Client: Which residue stands out at this site?

Consultant: A lysine on one of the target's helices, which the starting antibody meets with both an aromatic ring and an acidic side chain. The target is a GemA/Gp16 family phage protein from Edwardsiella tarda, possibly just one domain of it.

Client: Here is the target sequence: MRSNAIKLIHVARRTLGLDDETYRAMLATVIPGKSSCRDMSLQELKKVINALEDKGFIVKAAKRPRRMTS

And here is the starting antibody Fv: VH: QVQLVQSGAEVKKPGASVKVSCKVSGYSITKIITHWVRQAPGKGLEWMGGFNGGNGDTIYAQKFQGRVTMTEDTSTDTAYMELSSLRSEDTAVYYCATSKPRLFNPGAMDPWGRGTLVTVSS VL: QSALTQPPSASGSPGQSVTISCTGTSSEIGEYSTVSWYQQHPGKAPKLMIYEDDSRASGVPDRFSGSKSGNTASLTVSGLQAEDEADYYCSSSNDSTRIVVFGTGTKVTVL

Consultant: That lysine is Lys46. Target residues have no prefix, while H: and L: mark the antibody's heavy and light chains, each numbered sequentially. All the structures are computed, so every effect on binding is a prediction, not a measurement.

Client: With aspartate in place of L:Thr34, in CDR-L1, would the binder hold the target more firmly?

Consultant: No, less firmly, the prediction says. The threonine has no stable contact, while the aspartate forms a salt bridge with Lys46, so the contacts don't explain the loss. Lys46 already pairs with L:Asp95, and another acid may not repay the cost of shedding its water. The starting design remains the parent sequence, on which the next step builds.

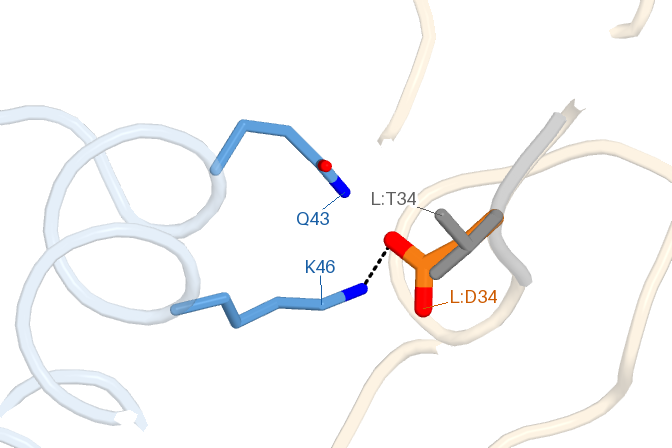
Aspartate in place of L:Thr34 near Gln43 and Lys46, with the old side chain gray, the new one orange and target residues blue. Here and below, any dashes link polar atoms that lie close in one sampled model; the text counts only contacts that most of the models share.

Client: With glutamine in place of H:Arg102, tyrosine in place of H:Phe104 and lysine in place of L:Gly30, is binding tightened or loosened?

Consultant: Greatly loosened, by the look of the prediction. In the parent's CDR-H3, the arginine pairs with Asp54 and the phenylalanine rests against Lys46 and Ile49; the glycine just grazes Gln43. The variant cannot be placed reliably. Losing the salt bridge is a plausible cause, but this step cannot separate the substitutions.

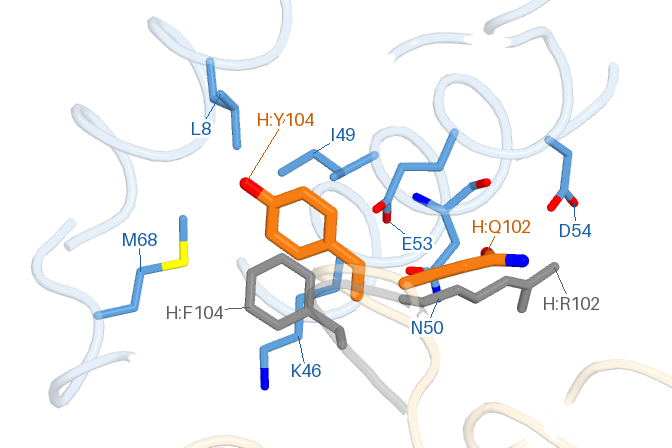
Glutamine at H:102 and tyrosine at H:104, overlaid on the parent's pose near Lys46, Ile49, Asn50 and Asp54.

Client: Is the variant with serine in place of H:Arg102 predicted to be the better binder?

Consultant: No, predicted worse, and its placement is uncertain. Arginine lies along Asn50 and reaches Asp54. Serine is short and neutral, so reach, charge or both seem to matter.

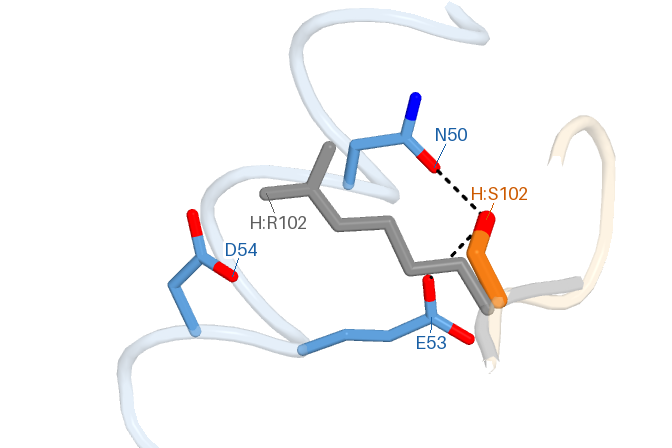
Serine in place of H:Arg102, beside Asn50, Glu53 and Asp54.

Client: Is binding better with lysine in place of H:Leu103, aspartate in place of L:Tyr32 and isoleucine in place of L:Glu52, or not?

Consultant: Better, yes, as modelled, and this becomes the parent sequence. The lysine keeps leucine's backbone hydrogen bond to Glu53 and its contact with Val59. Position L:32 stays marginal. In CDR-L2, isoleucine gives up glutamate's salt bridge to Lys47 and its hydrogen bonds, but still lies against Lys47 and Asn50, and its backbone now bonds to Gln43.

Elsewhere, H:Arg102 gains hydrogen bonds to Asn50 and contact with Glu53, while H:Lys100 loses its salt bridge to Asp54. A closer fit may outweigh the lost charge pairs, though no one substitution can take the credit.

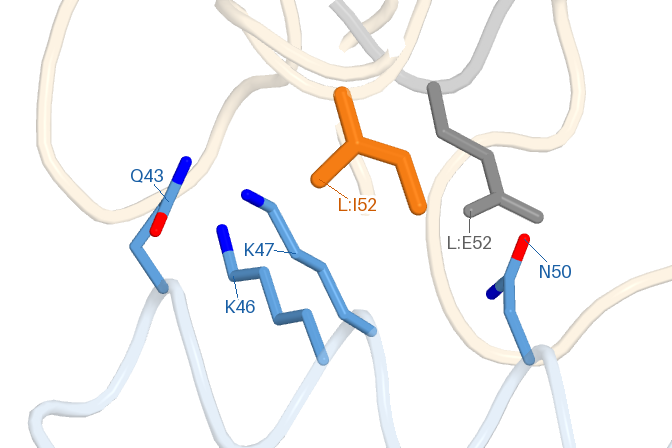
Isoleucine in place of L:Glu52, among Gln43, Lys46, Lys47 and Asn50.

Client: Given leucine in place of H:Ile59, serine in place of H:Lys103 and aspartate in place of L:Ser55, would the binder grip more firmly?

Consultant: No, less firmly in the model. The serine adds a hydrogen bond to Glu53 and the aspartate a salt bridge to Lys47, but H:103 loses Val59, H:59 loses Met68, and the antibody sits differently. The polar gains may not cover the lost nonpolar contact.

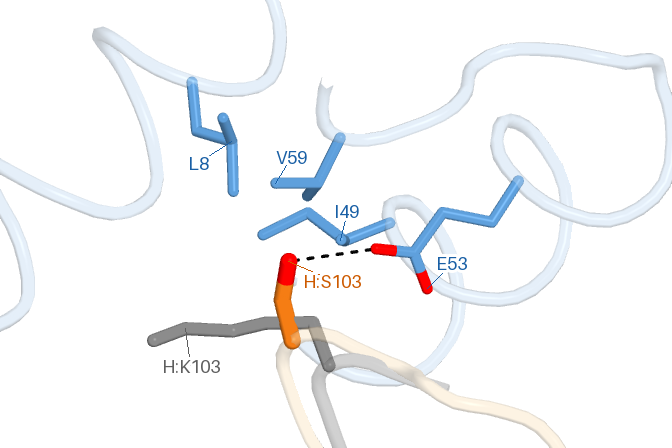
Serine in place of H:Lys103, with Leu8, Ile49, Glu53 and Val59.

Client: With lysine in place of H:Arg102, is binding tightened or loosened?

Consultant: Seemingly neither, by the prediction, so the parent keeps arginine. The antibody moves and the bond to Asn50's backbone goes, but lysine retains a hydrogen bond to Asn50, the contact with Glu53 and the salt bridge to Asp54. Either long, positive side chain appears to serve.

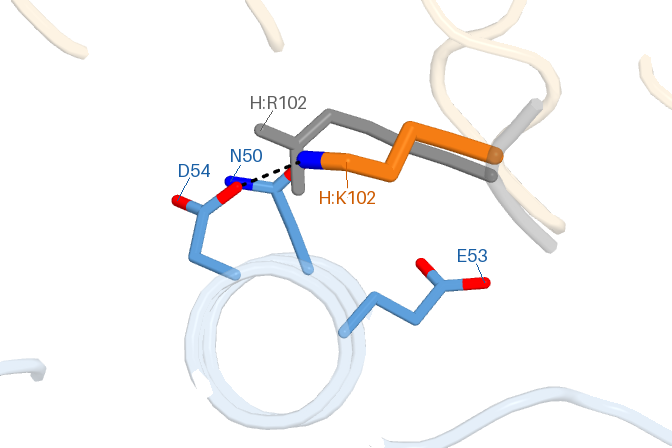
Lysine in place of H:Arg102, beside Asn50, Glu53 and Asp54.

Client: Is the variant with leucine in place of H:Asn55, methionine in place of H:Lys103 and tyrosine in place of L:Ile52 predicted to bind better?

Consultant: No, predicted far worse. The leucine only brushes the target's tail, and methionine adds contact with Leu8. Tyrosine reaches Lys46 but loses isoleucine's backbone bond to Gln43. The antibody repositions, breaking hydrogen bonds from L:Ser33 to Lys46 and from L:Asp54 to Gln43. The ring may be too bulky here, though it is not tested alone.

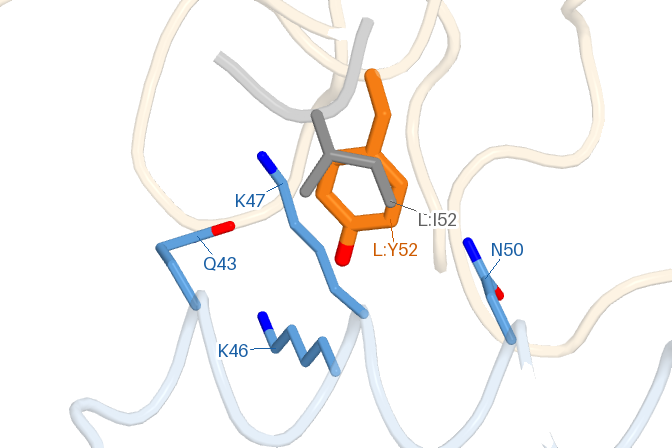
Tyrosine in place of L:Ile52, among Gln43, Lys46, Lys47 and Asn50.

Client: Is binding better with leucine in place of L:Asp53, or not?

Consultant: Not. It's predicted to be worse. Leucine presses against Gln43, which aspartate hardly reaches in this parent, but the binder moves and H:Arg102 loses contact with Glu53. A greasy side chain may be a poor substitute for an acid near this lysine-rich surface.

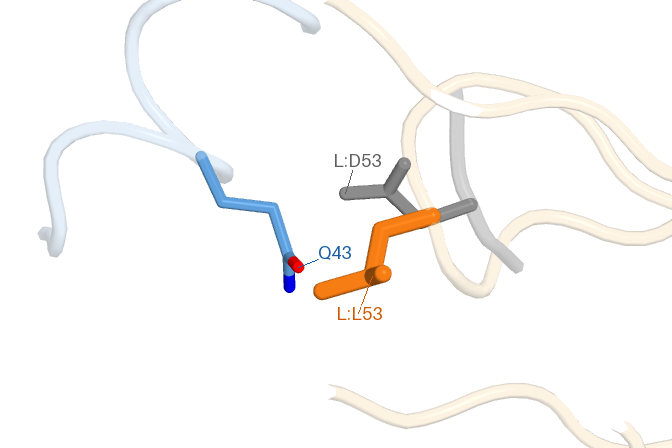
Leucine in place of L:Asp53, next to Gln43.

Client: Would arginine in place of L:Thr34, arginine in place of L:Asp54 and valine in place of L:Ser55 give a firmer hold?

Consultant: No, a far weaker one is predicted, with no dependable placement. The threonine and serine contribute little contact, but L:Asp54 bonds to Gln43 and pairs with Lys47. The variant removes that acid and puts positive charges near Lys46 and Lys47, so repulsion is a likely contributor.

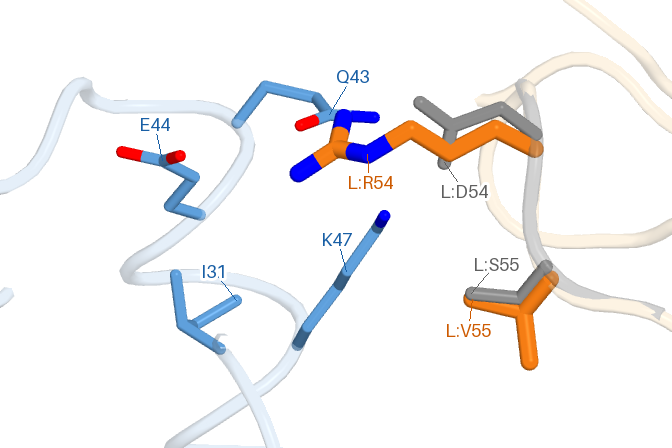
Arginine at L:54 and valine at L:55, overlaid on the parent's pose near Ile31, Gln43, Glu44 and Lys47.

Client: With tyrosine in place of H:Phe104, is binding tightened or loosened?

Consultant: Tightened, by the look of the model, and this is the new parent sequence. Both rings lie against Lys46 and Ile49, and both residues bond to Asn50 through their backbone, so the contacts don't reveal why. The hydroxyl may suit a partly exposed edge. It also suggests tyrosine is not the culprit in the second step.

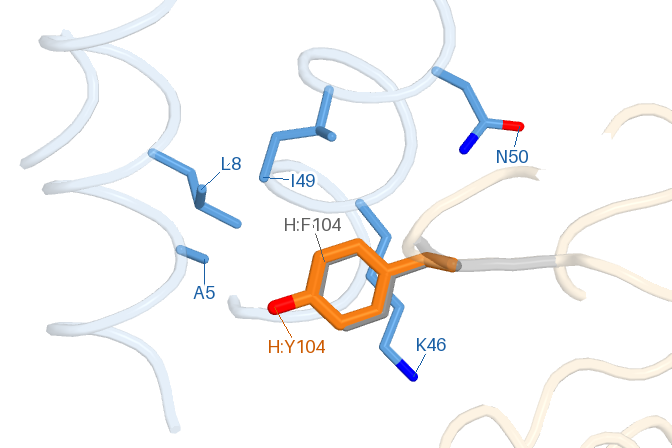
Tyrosine in place of H:Phe104, with Ala5, Leu8, Lys46, Ile49 and Asn50.

Client: Is the variant with lysine in place of H:Arg102, serine in place of H:Pro106 and arginine in place of H:Asp110 predicted to be the better binder?

Consultant: Yes, predicted better, and all three enter the parent sequence. Lysine keeps the main contacts with Asn50, Glu53 and Asp54, while the other two positions have no lasting target contact before or after. Hydrogen bonds from H:Tyr104 to Asn50 and L:Ser55 to Lys47 actually disappear. Since lysine alone is neutral in an earlier parent, the gain may come indirectly, through the shape of CDR-H3.

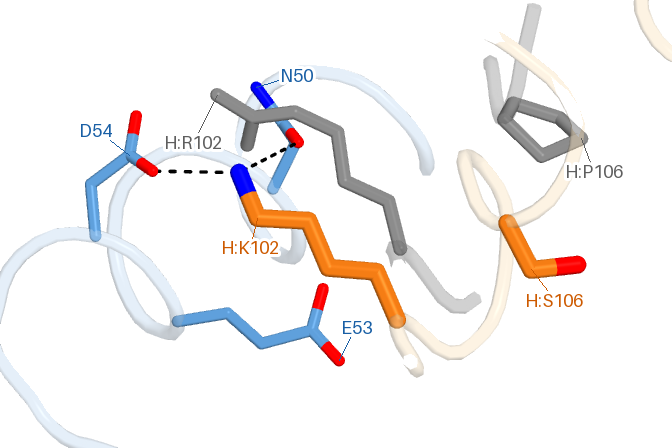
Lysine in place of H:Arg102 and serine in place of H:Pro106, with Asn50, Glu53 and Asp54.

Client: Is binding better with glutamate in place of H:Asn55, serine in place of H:Lys102 and tryptophan in place of L:Ser55, or not?

Consultant: Not. The model makes it worse. Position H:55 loses its backbone bond to Arg66, and the serine bonds to Glu53 but abandons Asn50 and Asp54. Tryptophan's contacts with Val30 and Lys47, and a restored bridge from H:Lys100 to Asp54, apparently don't compensate. That fits the earlier result for serine at H:102.

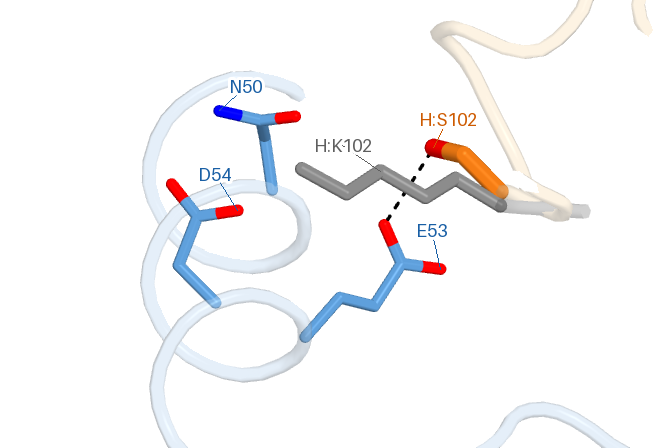
Serine in place of H:Lys102, beside Asn50, Glu53 and Asp54.

Client: With leucine in place of L:Tyr51, would the binder hold on more firmly?

Consultant: No, much less firmly, according to the prediction. This framework tyrosine only skims Asn50, and leucine makes no regular contact. So small a loss hardly explains the result, but the antibody also changes position, suggesting that the ring supports the neighbouring loops.

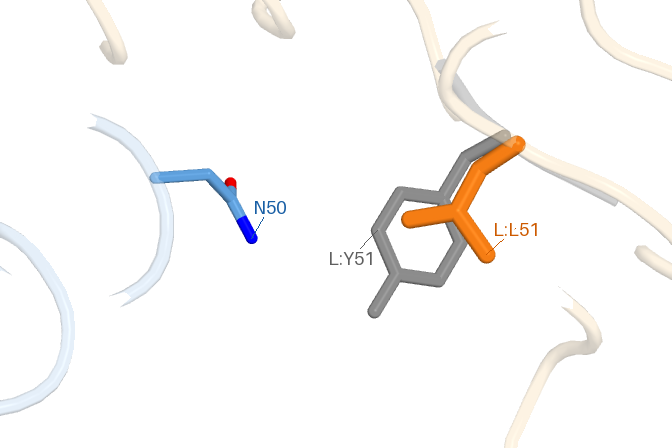
Leucine in place of L:Tyr51, near Asn50.

Client: With leucine in place of H:Ile59, arginine in place of L:Asp53 and proline in place of L:Asp95, is binding tightened or loosened?

Consultant: Sharply loosened, it appears from the model, which finds no convincing arrangement. H:Ile59 and L:Asp53 make little or no contact in the parent, but L:Asp95 in CDR-L3 pairs with Lys46. Removing that partner and adding positive charge near a basic surface could both hurt, as could proline's constraint on the loop.

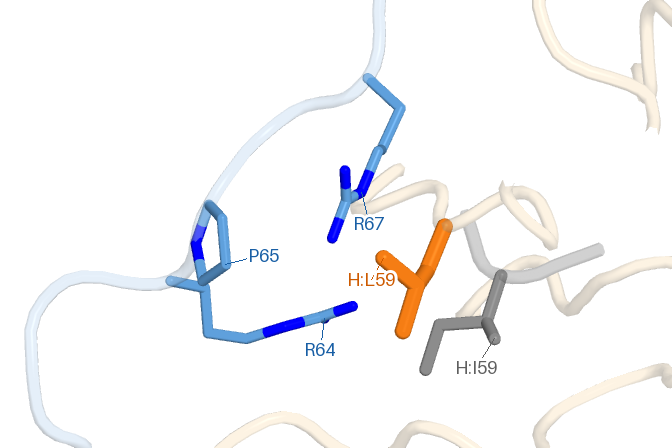
Leucine in place of H:Ile59, with Arg64, Pro65 and Arg67.

Client: Is the variant with tyrosine in place of each of H:Gly56, H:Lys103 and L:Asp54 predicted to bind better?

Consultant: No, predicted far worse. Tyrosine at H:56 just grazes Arg64, and at H:103 it keeps Leu8, Val59 and Glu53 while adding a bond to Asn4. At L:54 it merely leans on Gln43 and Lys47, without aspartate's hydrogen bond and salt bridge. The binder shifts, with L:Asp53 bonding to Gln43 as L:Ile52 lets go. The missing acid is my main suspect.

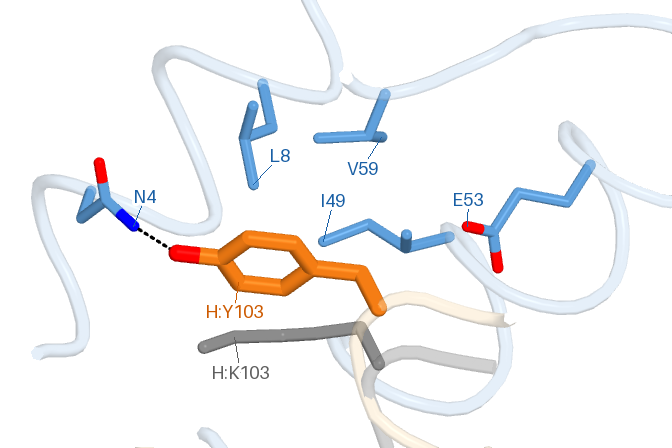
Tyrosine in place of H:Lys103, with Asn4, Leu8, Ile49, Glu53 and Val59.

Client: Is binding better with proline in place of H:Ile59, arginine in place of H:Tyr104 and proline in place of L:Ser33, or not?

Consultant: Not. It's predicted to be much worse, and the modelled placement is unreliable. H:Ile59 has no contact to lose, but arginine replaces the ring against Lys46 and Ile49 with a charge that could repel Lys46. Proline may also distort the backbone through which L:Ser33 bonds to that lysine.

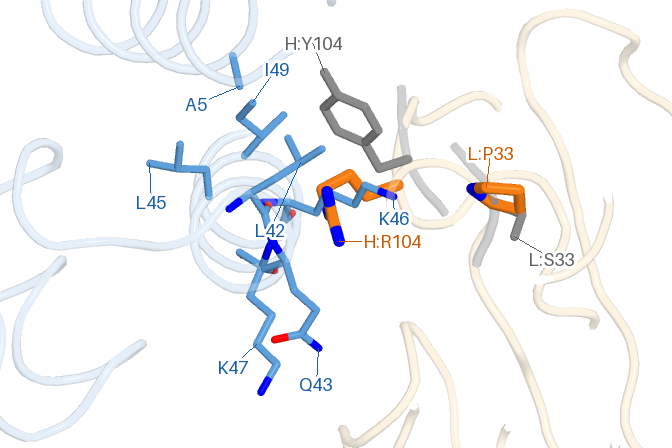
Arginine at H:104 and proline at L:33, overlaid on the parent's pose near Leu42, Gln43, Lys46 and Ile49.

Client: Would arginine in place of H:Lys102, aspartate in place of H:Asn105 and glutamate in place of L:Asp54 strengthen the hold?

Consultant: No, the predicted hold is far weaker. Arginine still pairs with Asp54, but both H:102 and H:105 lose their hydrogen bonds to Asn50. Glutamate touches Gln43 without bonding to it or pairing with Lys47, and L:Ile52 loses its bond to Gln43, despite some new light-chain packing. Arginine serves well in earlier parents, so I suspect the other two substitutions: exact geometry seems to matter as well as charge.

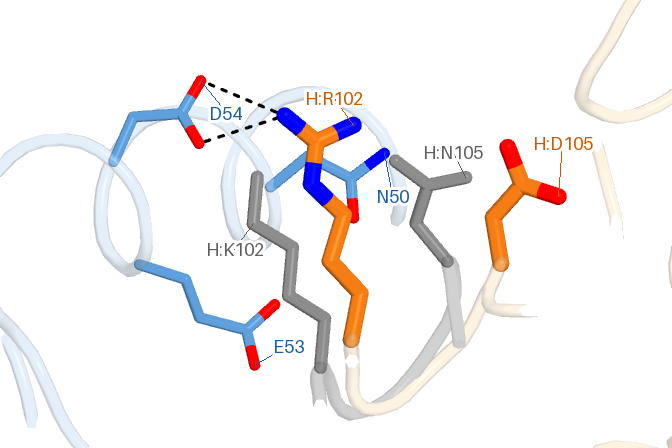
Arginine in place of H:Lys102 and aspartate in place of H:Asn105, with Asn50, Glu53 and Asp54.

Client: With tyrosine in place of H:Gly56 on its own, is binding tightened or loosened?

Consultant: Seemingly neither, as computed, so glycine stays. Neither residue engages the target consistently from this spot in CDR-H2. That points to the other substitutions as the trouble in the three-tyrosine step.

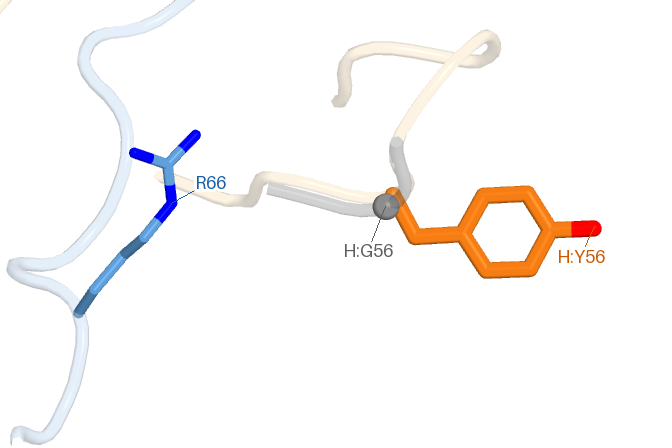
Tyrosine in place of H:Gly56, with Arg66.

Client: Which design comes out best overall?

Consultant: The current parent sequence, predicted to bind far better than the start, with a confidently modelled interface. It carries H:Lys102, H:Lys103, H:Tyr104, H:Ser106, H:Arg110, L:Asp32 and L:Ile52.

Its sequence is: VH: QVQLVQSGAEVKKPGASVKVSCKVSGYSITKIITHWVRQAPGKGLEWMGGFNGGNGDTIYAQKFQGRVTMTEDTSTDTAYMELSSLRSEDTAVYYCATSKPKKYNSGAMRPWGRGTLVTVSS VL: QSALTQPPSASGSPGQSVTISCTGTSSEIGEDSTVSWYQQHPGKAPKLMIYIDDSRASGVPDRFSGSKSGNTASLTVSGLQAEDEADYYCSSSNDSTRIVVFGTGTKVTVL

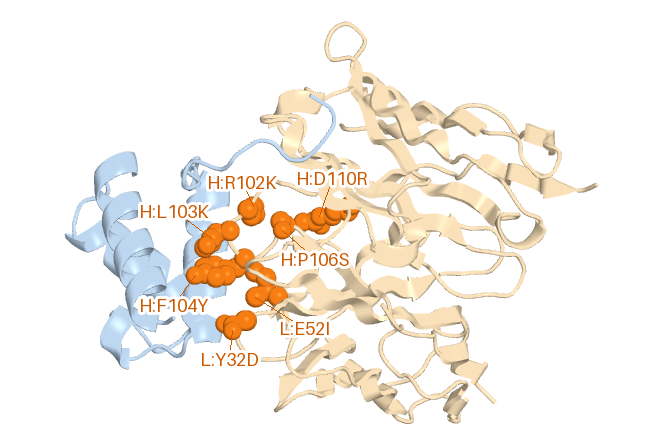
The whole final complex, with the target pale blue, the binder pale orange and side chains that differ from the start as orange spheres.

Client: So what does this target want from a binder?

Consultant: The predictions favor complementing both ends of the helical stretch from Gln43 to Asp54. At the acidic end, they favor lysine or arginine at H:102 to reach Asp54, and H:Asn105 bonding to Asn50. H:Lys103 lays its long chain against Leu8 and Val59, and an aromatic ring at H:104, preferably tyrosine, covers Lys46 and Ile49.

At the basic end, they favor keeping L:Asp95 for Lys46 and L:Asp54 for Gln43 and Lys47. L:Ile52 lies against the helix, supported perhaps by L:Tyr51, while the backbones of L:Glu31 and L:Ser33 bond to Lys46.

They disfavor shortening H:102, replacing L:Tyr51 or L:Asp53 with leucine, and adding an acid at L:34, even though it makes a salt bridge. On the weaker evidence of combined substitutions, they also argue against new positive charges facing Lys46 and Lys47, prolines in the contacting light-chain loops, and any replacement of L:Asp54, even glutamate.